# Antibody substitutions against a DUF982 domain-containing protein

Target, a DUF982 domain-containing protein: MLITHGISNHRILGADELAFLCQAFDAACLVNGDPSADAEVMAKAIIVTYERGVTNEKELVEGAILSASARRVDM

Starting antibody Fv, numbered sequentially along each chain: VH: EVQLVESGGGLVKPGGSLRLSCAASGFDYDSYEDHWVRQAPGKGLEWVSSIRSGSGNTYYADSVKGRFTISRDNSGNSLFLQMNSLRVEDTAVYYCARQPGGGGGSNVPNGFDNWGQGTLVTVSS VL: QSVLTQTPSASGTPGQRVTISCSGSRSNIRQLLVYWFQQFPGAAPQLLIYRNDERPSGVPARFSGSKSDTSASLAISGLRSEDEAHYYCAAFDLGLEGYVFGGGTKVTVL

Predicted starting complex, target first:
Amino acid sequence: MLITHGISNHRILGADELAFLCQAFDAACLVNGDPSADAEVMAKAIIVTYERGVTNEKELVEGAILSASARRVDM
Amino acid sequence: EVQLVESGGGLVKPGGSLRLSCAASGFDYDSYEDHWVRQAPGKGLEWVSSIRSGSGNTYYADSVKGRFTISRDNSGNSLFLQMNSLRVEDTAVYYCARQPGGGGGSNVPNGFDNWGQGTLVTVSS
Amino acid sequence: QSVLTQTPSASGTPGQRVTISCSGSRSNIRQLLVYWFQQFPGAAPQLLIYRNDERPSGVPARFSGSKSDTSASLAISGLRSEDEAHYYCAAFDLGLEGYVFGGGTKVTVL
């Protein structure tokens, strides 16, 4: 899973943290509608944003969707 | 009392190298992330580089990628910036800043909570 | 040109409220936490605001931060002569994978 792969490049996260980030990723994918093209961008946004101190699921999901939308516009 | 002290600045010609050090003392805990931030004379702040505790992930401003290398010693109390292929536009006061750790929990503290006094690097013919 | 845009100067008389703006983008201020720093002449910067609106211990309550969409603001209420300094905003940028600073605002107390 992309979240698990991205998280493994950092220190070991607890099972609750991993589940939370996967939940945010799954929610973002559900809303976004094109999971294969945007999955890597959204997963990266969630991980990086969380590491920078954003811990609210709604904010993580919104950020992932915004990052996916920005990528599509630039394409 | 917590303290960060930079050293290693000086005068160097373009194309030369310098190694900056930042000594940390008085901290009760490991840092979560350390930073170098520079300020050219009369100008604003510019982020240069960061290194994350634990993972060791490093981050660089585009202006220094490939020329500068951030590192920490394994004792955790010294931060370094190796600067190669120096240019006149690298002239600045270099500050180290530390984001203290969150006590080992999952929450990540944010910020540039502590700063050193800076060390001057002058790149000139 | 700084990635984050600040006006270069602001001024007020003692007791007034001064607001400093910081304009960014979707890849930084909209999604990431905003920091503010105060720098007196000849001194290192000091953290003034973190996590958009939180104050470190020792920072007076007359300093407050906020953000809306892609912009952030620092307000200084009850302006005092010791508030004369440069103020910088900063945030992490997802696209650049690094921190970006504003160009700074010099606050003058008249």

All structures and binding effects here were computed and would need confirming by experiment.

## Round 1: heavy-chain R52E, light-chain Q31A and L33Q

Heavy-chain R52 formed a salt bridge with target E51. Light-chain Q31 lay against target G63 and L66 and hydrogen-bonded to S67, while light-chain L33 covered target G53 and V54. On this prediction, the substitutions would make binding much weaker. No reliable pose emerged, so the starting design remained the parent. Placing glutamate beside E51 may have hurt, but the three effects could not be separated.

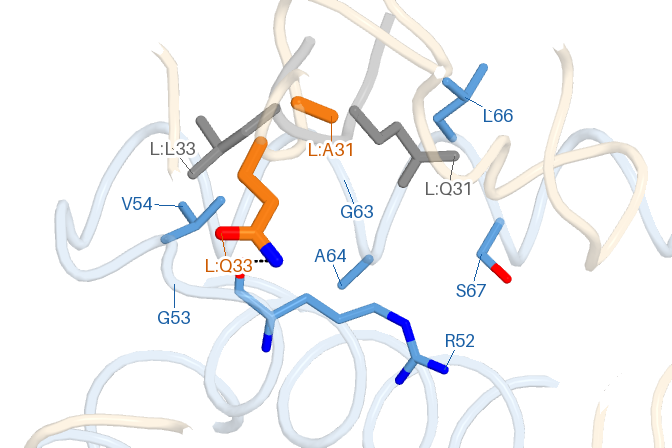
Light-chain Q31A and L33Q near target G53, V54, G63 and S67, with old side chains gray, new ones orange and target residues blue. In every panel, a dashed line is a polar contact in that particular model; only those that persist from model to model count as bonds in the text.

## Round 2: light-chain Q31Y

Q31 rested on the target helix carrying G63, L66 and S67. The binder bearing Q31Y was predicted to stick far worse than the parent, and could not be placed with confidence. A rigid aromatic ring was probably too bulky so close to the helix.

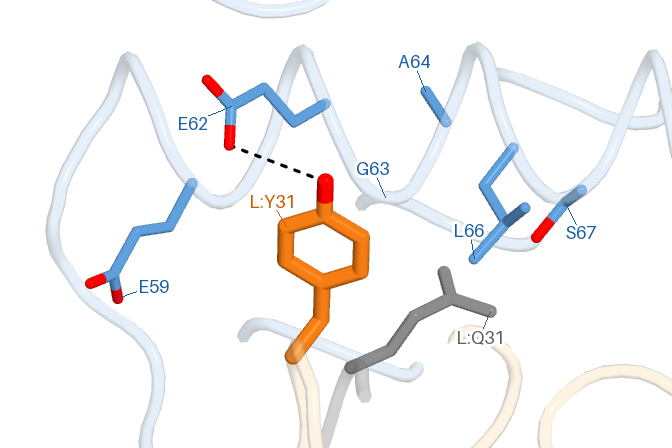
Light-chain Q31Y near target G63, L66 and S67.

## Round 3: light-chain F92Q

F92, in CDR-L3, pressed against target V48 and R52. With F92Q, the modelled binder held the target far less firmly, and its position became uncertain. Phenylalanine can cover both a valine and the flat end of an arginine, which polar, flexible glutamine presumably did poorly.

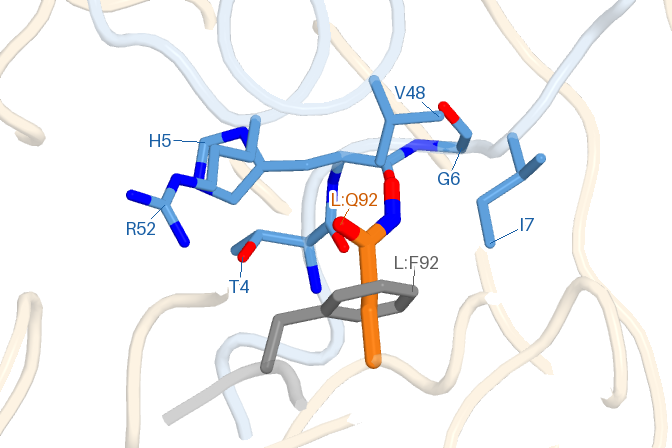
Light-chain F92Q near target V48 and R52.

## Round 4: light-chain F92V

Here valine replaced the same ring beside target V48 and R52. Per the calculation, F92V appeared to compromise binding severely, leaving no dependable pose. Hydrophobicity alone seemed insufficient, suggesting that the ring's reach or flat face mattered.

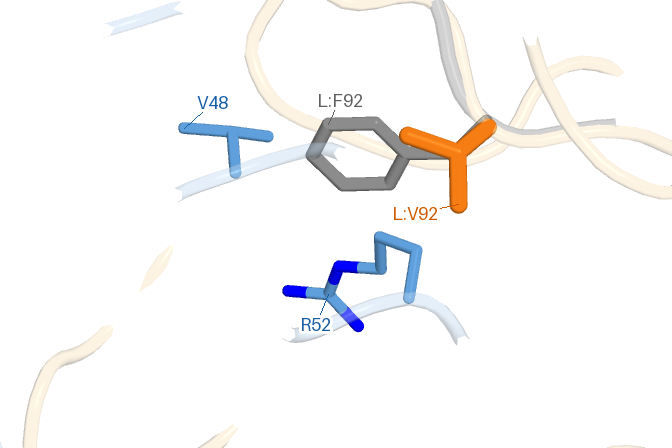
Light-chain F92V laid onto the parent's pose, beside target V48 and R52.

## Round 5: light-chain R51H, L94S and Y99E

R51 hydrogen-bonded to the backbone of target G53, L94 touched target V48, and Y99 hydrogen-bonded to target R52. The predicted effect on binding was strongly detrimental. With no trustworthy pose, the cause was unclear, though shortening R51, stripping nonpolar surface from L94 and removing the Y99 ring could each have contributed.

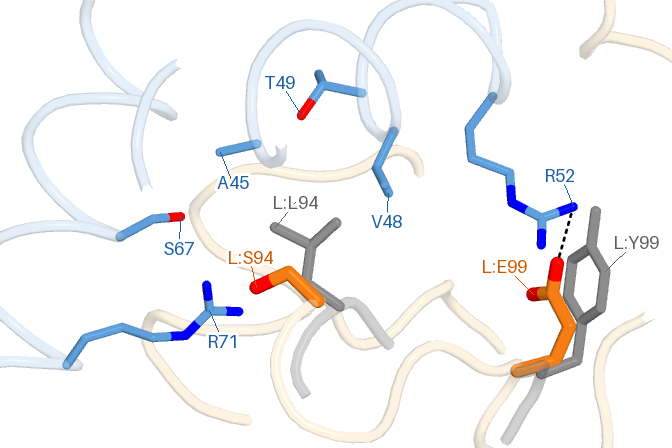
Light-chain L94S and Y99E near target A45, V48 and R52.

## Round 6: light-chain R30K, R51M and F92E

R30 leaned on target L66, R51 bonded to the target's G53 backbone, and F92 covered target V48 and R52. On this prediction, the trio would make binding much weaker. The complex could not be modelled reliably. Losing F92 may have been enough, although methionine also could not donate R51's hydrogen bond.

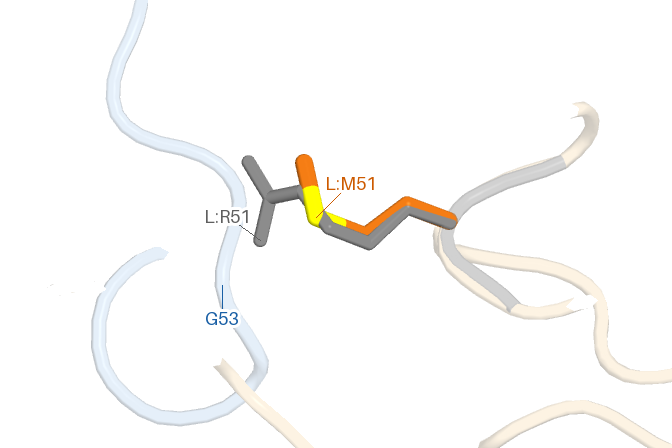
Light-chain R51M laid onto the parent's pose, beside target G53.

## Round 7: light-chain Y99R

Y99 made a hydrogen bond with target R52. The binder bearing Y99R was expected to stick worse than the parent, and its placement was uncertain. Losing the tyrosine may itself have been costly, and arginine would also have brought like charges together.

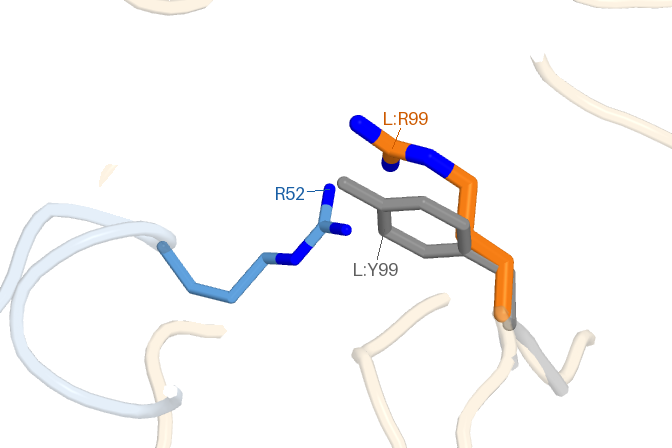
Light-chain Y99R beside target R52.

## Round 8: heavy-chain S31N and R52K, light-chain G95I

Heavy-chain S31 and light-chain G95 had no steady target contact, while heavy-chain R52 paired with target E51. With these substitutions, the modelled binder held the target far more firmly and became the parent.

Light-chain I95 settled against target A70, whereas heavy-chain N31 and K52 only grazed target R11 and E51, respectively. Nearby, light-chain L94 gained target A45, and light-chain Q31 traded target L66 and S67 for E62. Added nonpolar contact was a plausible reason, but no substitution was tested alone. The salt bridge to E51 appeared dispensable.

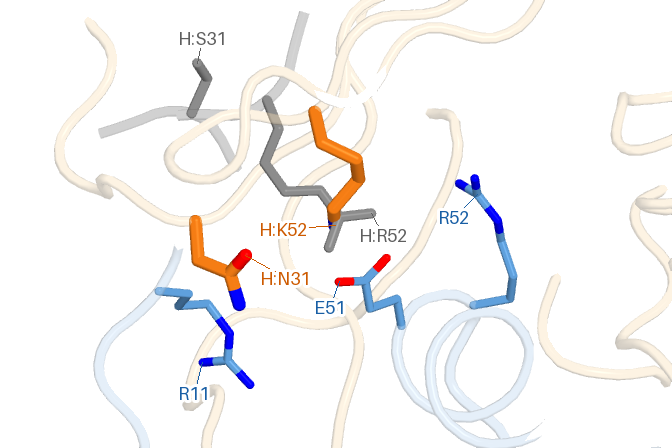
Heavy-chain R52K and S31N near target R11, E51 and R52.

## Round 9: heavy-chain G103W and G104D, light-chain L33F

Both CDR-H3 glycines hydrogen-bonded to target Y50 through their backbones, and light-chain L33 covered target G53 and V54. Per the calculation, the set appeared to compromise binding, and it was dropped.

Heavy-chain W103 spread over target R11, Y50 and E51, and heavy-chain D104 brushed R11, but the bonds to Y50 disappeared. Light-chain F33 kept only target G53. The losses, perhaps along with reduced loop flexibility, seemed to outweigh the new contacts.

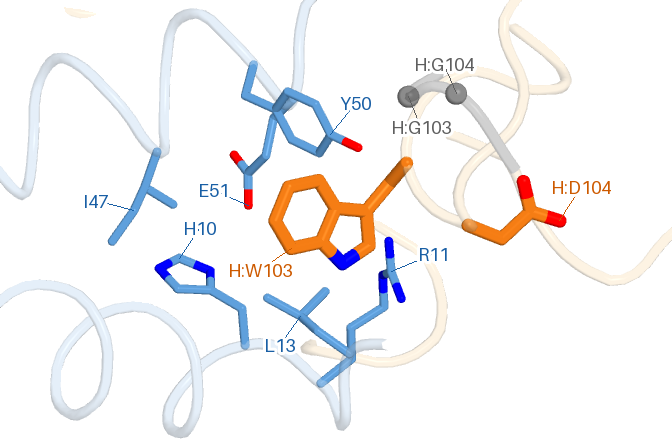
Heavy-chain G103W and G104D near target R11, Y50 and E51, with the parent laid onto the new pose.

## Round 10: heavy-chain G101L

G101, in CDR-H3, had no lasting target contact. The computed effect of G101L on binding was favorable, and this variant became the parent. Leucine only skimmed target E51, and heavy-chain G103 lost its backbone bond to target Y50, so contacts did not explain the gain. Leucine may have restrained the glycine-rich loop.

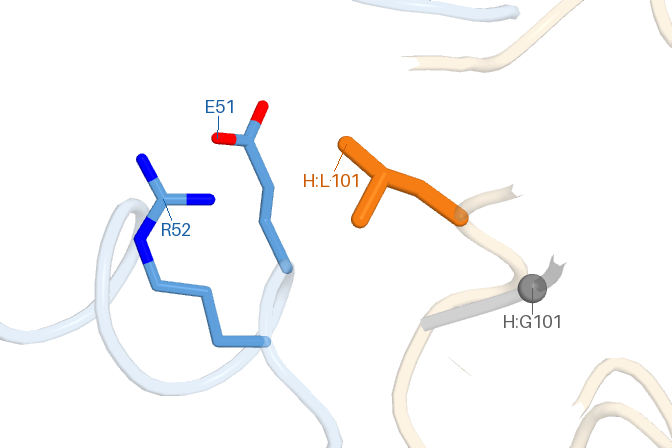
Heavy-chain G101L near target E51 and R52.

## Round 11: heavy-chain G102E

G102 lightly touched target R11. On this prediction, G102E would make binding about the same, so the parent stayed. E102 lay against target E51 and used its backbone to hydrogen-bond to R11 and E51. The cost of bringing two acidic residues together may have cancelled those gains.

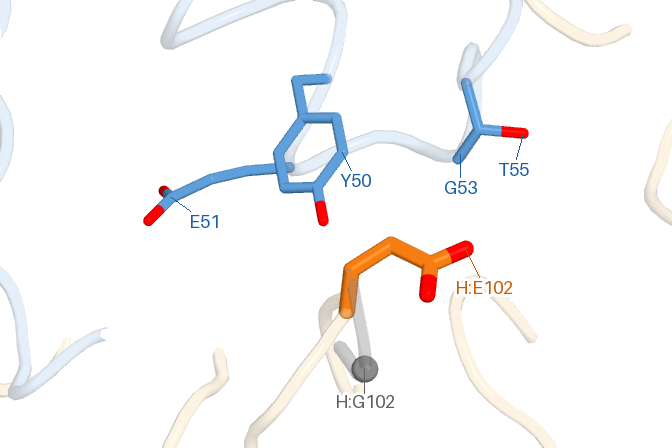
Heavy-chain G102E near target Y50, E51 and G53.

## Round 12: light-chain R30A, Y35V and L94I

By now R30 formed a salt bridge with target E62, and L94 touched target A45, V48 and G63. Y35 had no steady target contact. The binder bearing these substitutions was predicted to stick worse than the parent.

A30 only brushed target L66, I94 no longer reached G63, and V35 stayed out of contact. Light-chain Q31 also let go of target E62, though it regained S67. The lost charge pair was a plausible cause, but was not isolated.

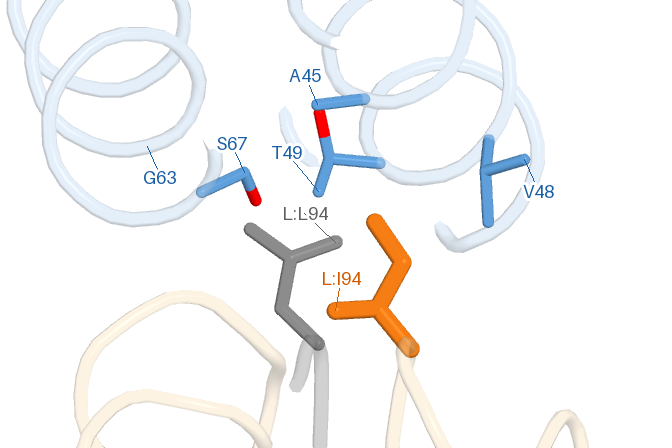
Light-chain L94I near target A45, V48 and G63.

## Round 13: light-chain L32Q

L32 sat against target T49 and R52. With L32Q, the modelled binder held the target more firmly and became the parent.

Q32 gave up R52 but stayed against T49 and hydrogen-bonded to it. An amide probably suited the threonine hydroxyl better than leucine had. Elsewhere, heavy-chain S55 gained target H10, and light-chain Q31 shifted from target E62 to E59.

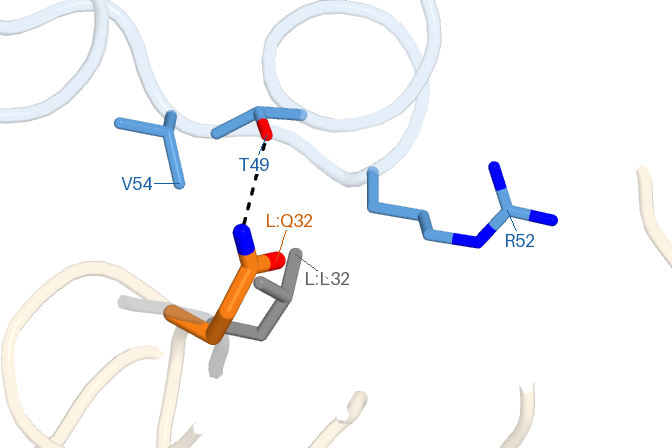
Light-chain L32Q near target T49, R52 and V54.

## Round 14: heavy-chain Y29F and G54S, light-chain Q31V

Neither heavy-chain residue steadily touched the target, while light-chain Q31 rested on target E59 and G63. Per the calculation, the set appeared to be neutral, and it was not kept.

Heavy-chain F29 remained out of contact, and heavy-chain S54 grazed target N9 and H10. Light-chain V31 met target E62 and G63, and light-chain K67 paired with target E59. Heavy-chain S55 stopped resting on H10, so gains and losses may have balanced.

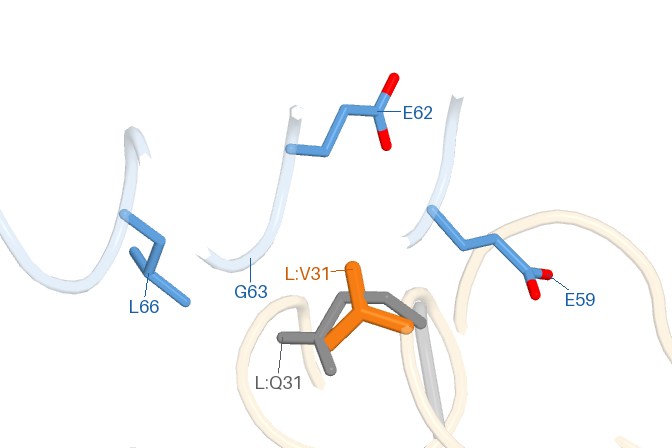
Light-chain Q31V near target E59, E62 and G63.

## Round 15: heavy-chain N57T, Y59N and G103N

N57 brushed target H10, Y59 skimmed target V48 and R52, and G103 had no steady contact. The predicted effect on binding was neutral, leaving the parent in place. T57 and N59 fell out of contact, while N103 lay against target Y50. These contacts were probably too peripheral to matter much.

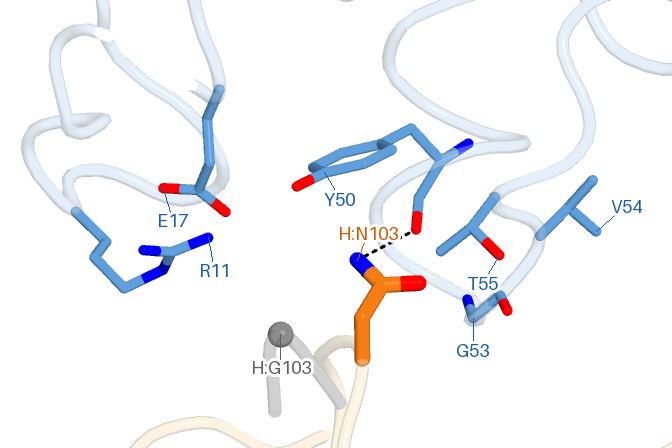
Heavy-chain G103N near target R11 and Y50.

## Round 16: heavy-chain N57L

N57 made only glancing contact with target H10. On this prediction, N57L would make binding about the same, and it was not adopted. Leucine touched H10 just as lightly, while heavy-chain S55 no longer rested there. This edge position seemed to offer little surface for a hydrophobic side chain to bury.

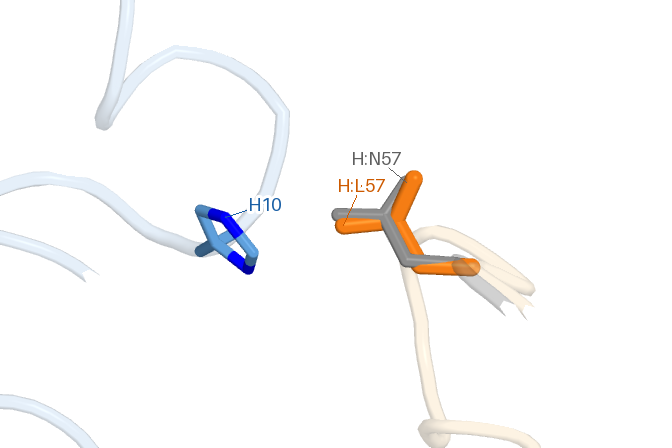
Heavy-chain N57L beside target H10.

## Round 17: heavy-chain L101F, light-chain R30N and F92V

Heavy-chain L101 grazed target E51, light-chain R30 paired with target E62, and light-chain F92 covered target V48 and R52. The binder bearing all three substitutions was predicted to stick far worse than the parent, and found no reliable pose. F92V alone had been very damaging in round 4, so it could have masked the other two.

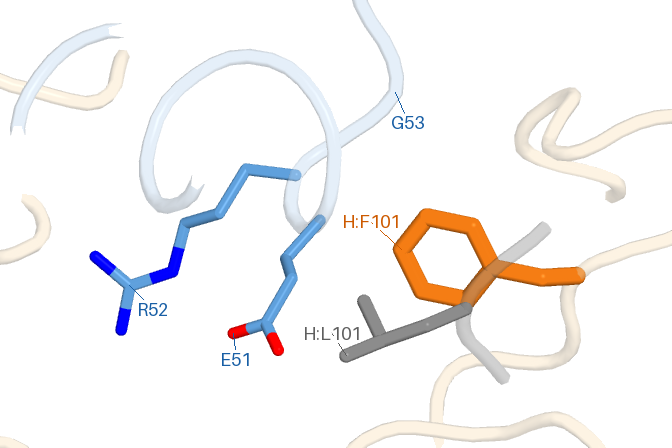
Heavy-chain L101F near target E51, R52 and G53.

## Round 18: light-chain Q31V

Q31 lay against target E59 and G63. With Q31V alone, the modelled binder held the target about as firmly, and the parent was retained. V31 touched target E62 and G63, and light-chain K67 again paired with target E59. Set beside Q31Y in the starting design, this suggested that size mattered more here than polarity.

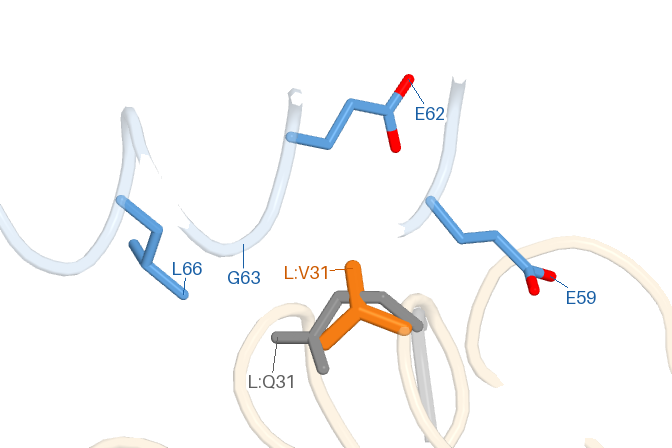
Light-chain Q31V near target E59, E62, G63 and L66.

## The resulting design

The best design came from round 13 and carried heavy-chain S31N, R52K and G101L with light-chain L32Q and G95I. It was predicted to bind far better than the starting design, with a confidently modelled interface.

Its sequence: VH: EVQLVESGGGLVKPGGSLRLSCAASGFDYDNYEDHWVRQAPGKGLEWVSSIKSGSGNTYYADSVKGRFTISRDNSGNSLFLQMNSLRVEDTAVYYCARQPLGGGGSNVPNGFDNWGQGTLVTVSS VL: QSVLTQTPSASGTPGQRVTISCSGSRSNIRQQLVYWFQQFPGAAPQLLIYRNDERPSGVPARFSGSKSDTSASLAISGLRSEDEAHYYCAAFDLILEGYVFGGGTKVTVL

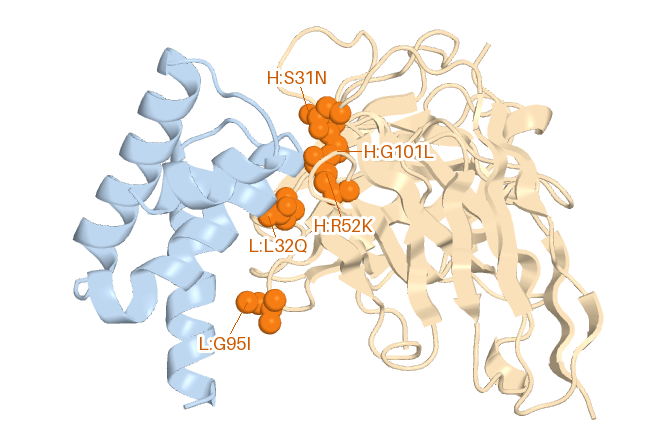
The whole final complex, with the target pale blue, the binder pale orange and side chains that differ from the start as orange spheres.

## What this target wants

The predictions favored an interface carried mainly by the light chain. The clearest preference was for the aromatic ring of light-chain F92 against target V48 and R52. Target R52 also took a salt bridge from heavy-chain E33 and a backbone hydrogen bond from heavy-chain N110.

Around that center, the favored design placed nonpolar light-chain residues on nonpolar target surface: L33 on G53 and V54, L94 on A45 and G63, and I95 on L66. Polar target groups had matching light-chain partners, with Q32 bonding to T49, R51 to the G53 backbone, R30 to E62 and E97 to K44. Of these, only Q32 was tested by a single substitution.

The predictions also favored leucine over glycine at heavy-chain 101, and accepted glutamine or valine at light-chain 31. They argued against removing the F92 ring, putting a bulky aromatic at light-chain 31, or placing arginine at light-chain 99 beside target R52. Extra contacts from heavy-chain positions 102 and 103 brought no predicted gain in the variants tried.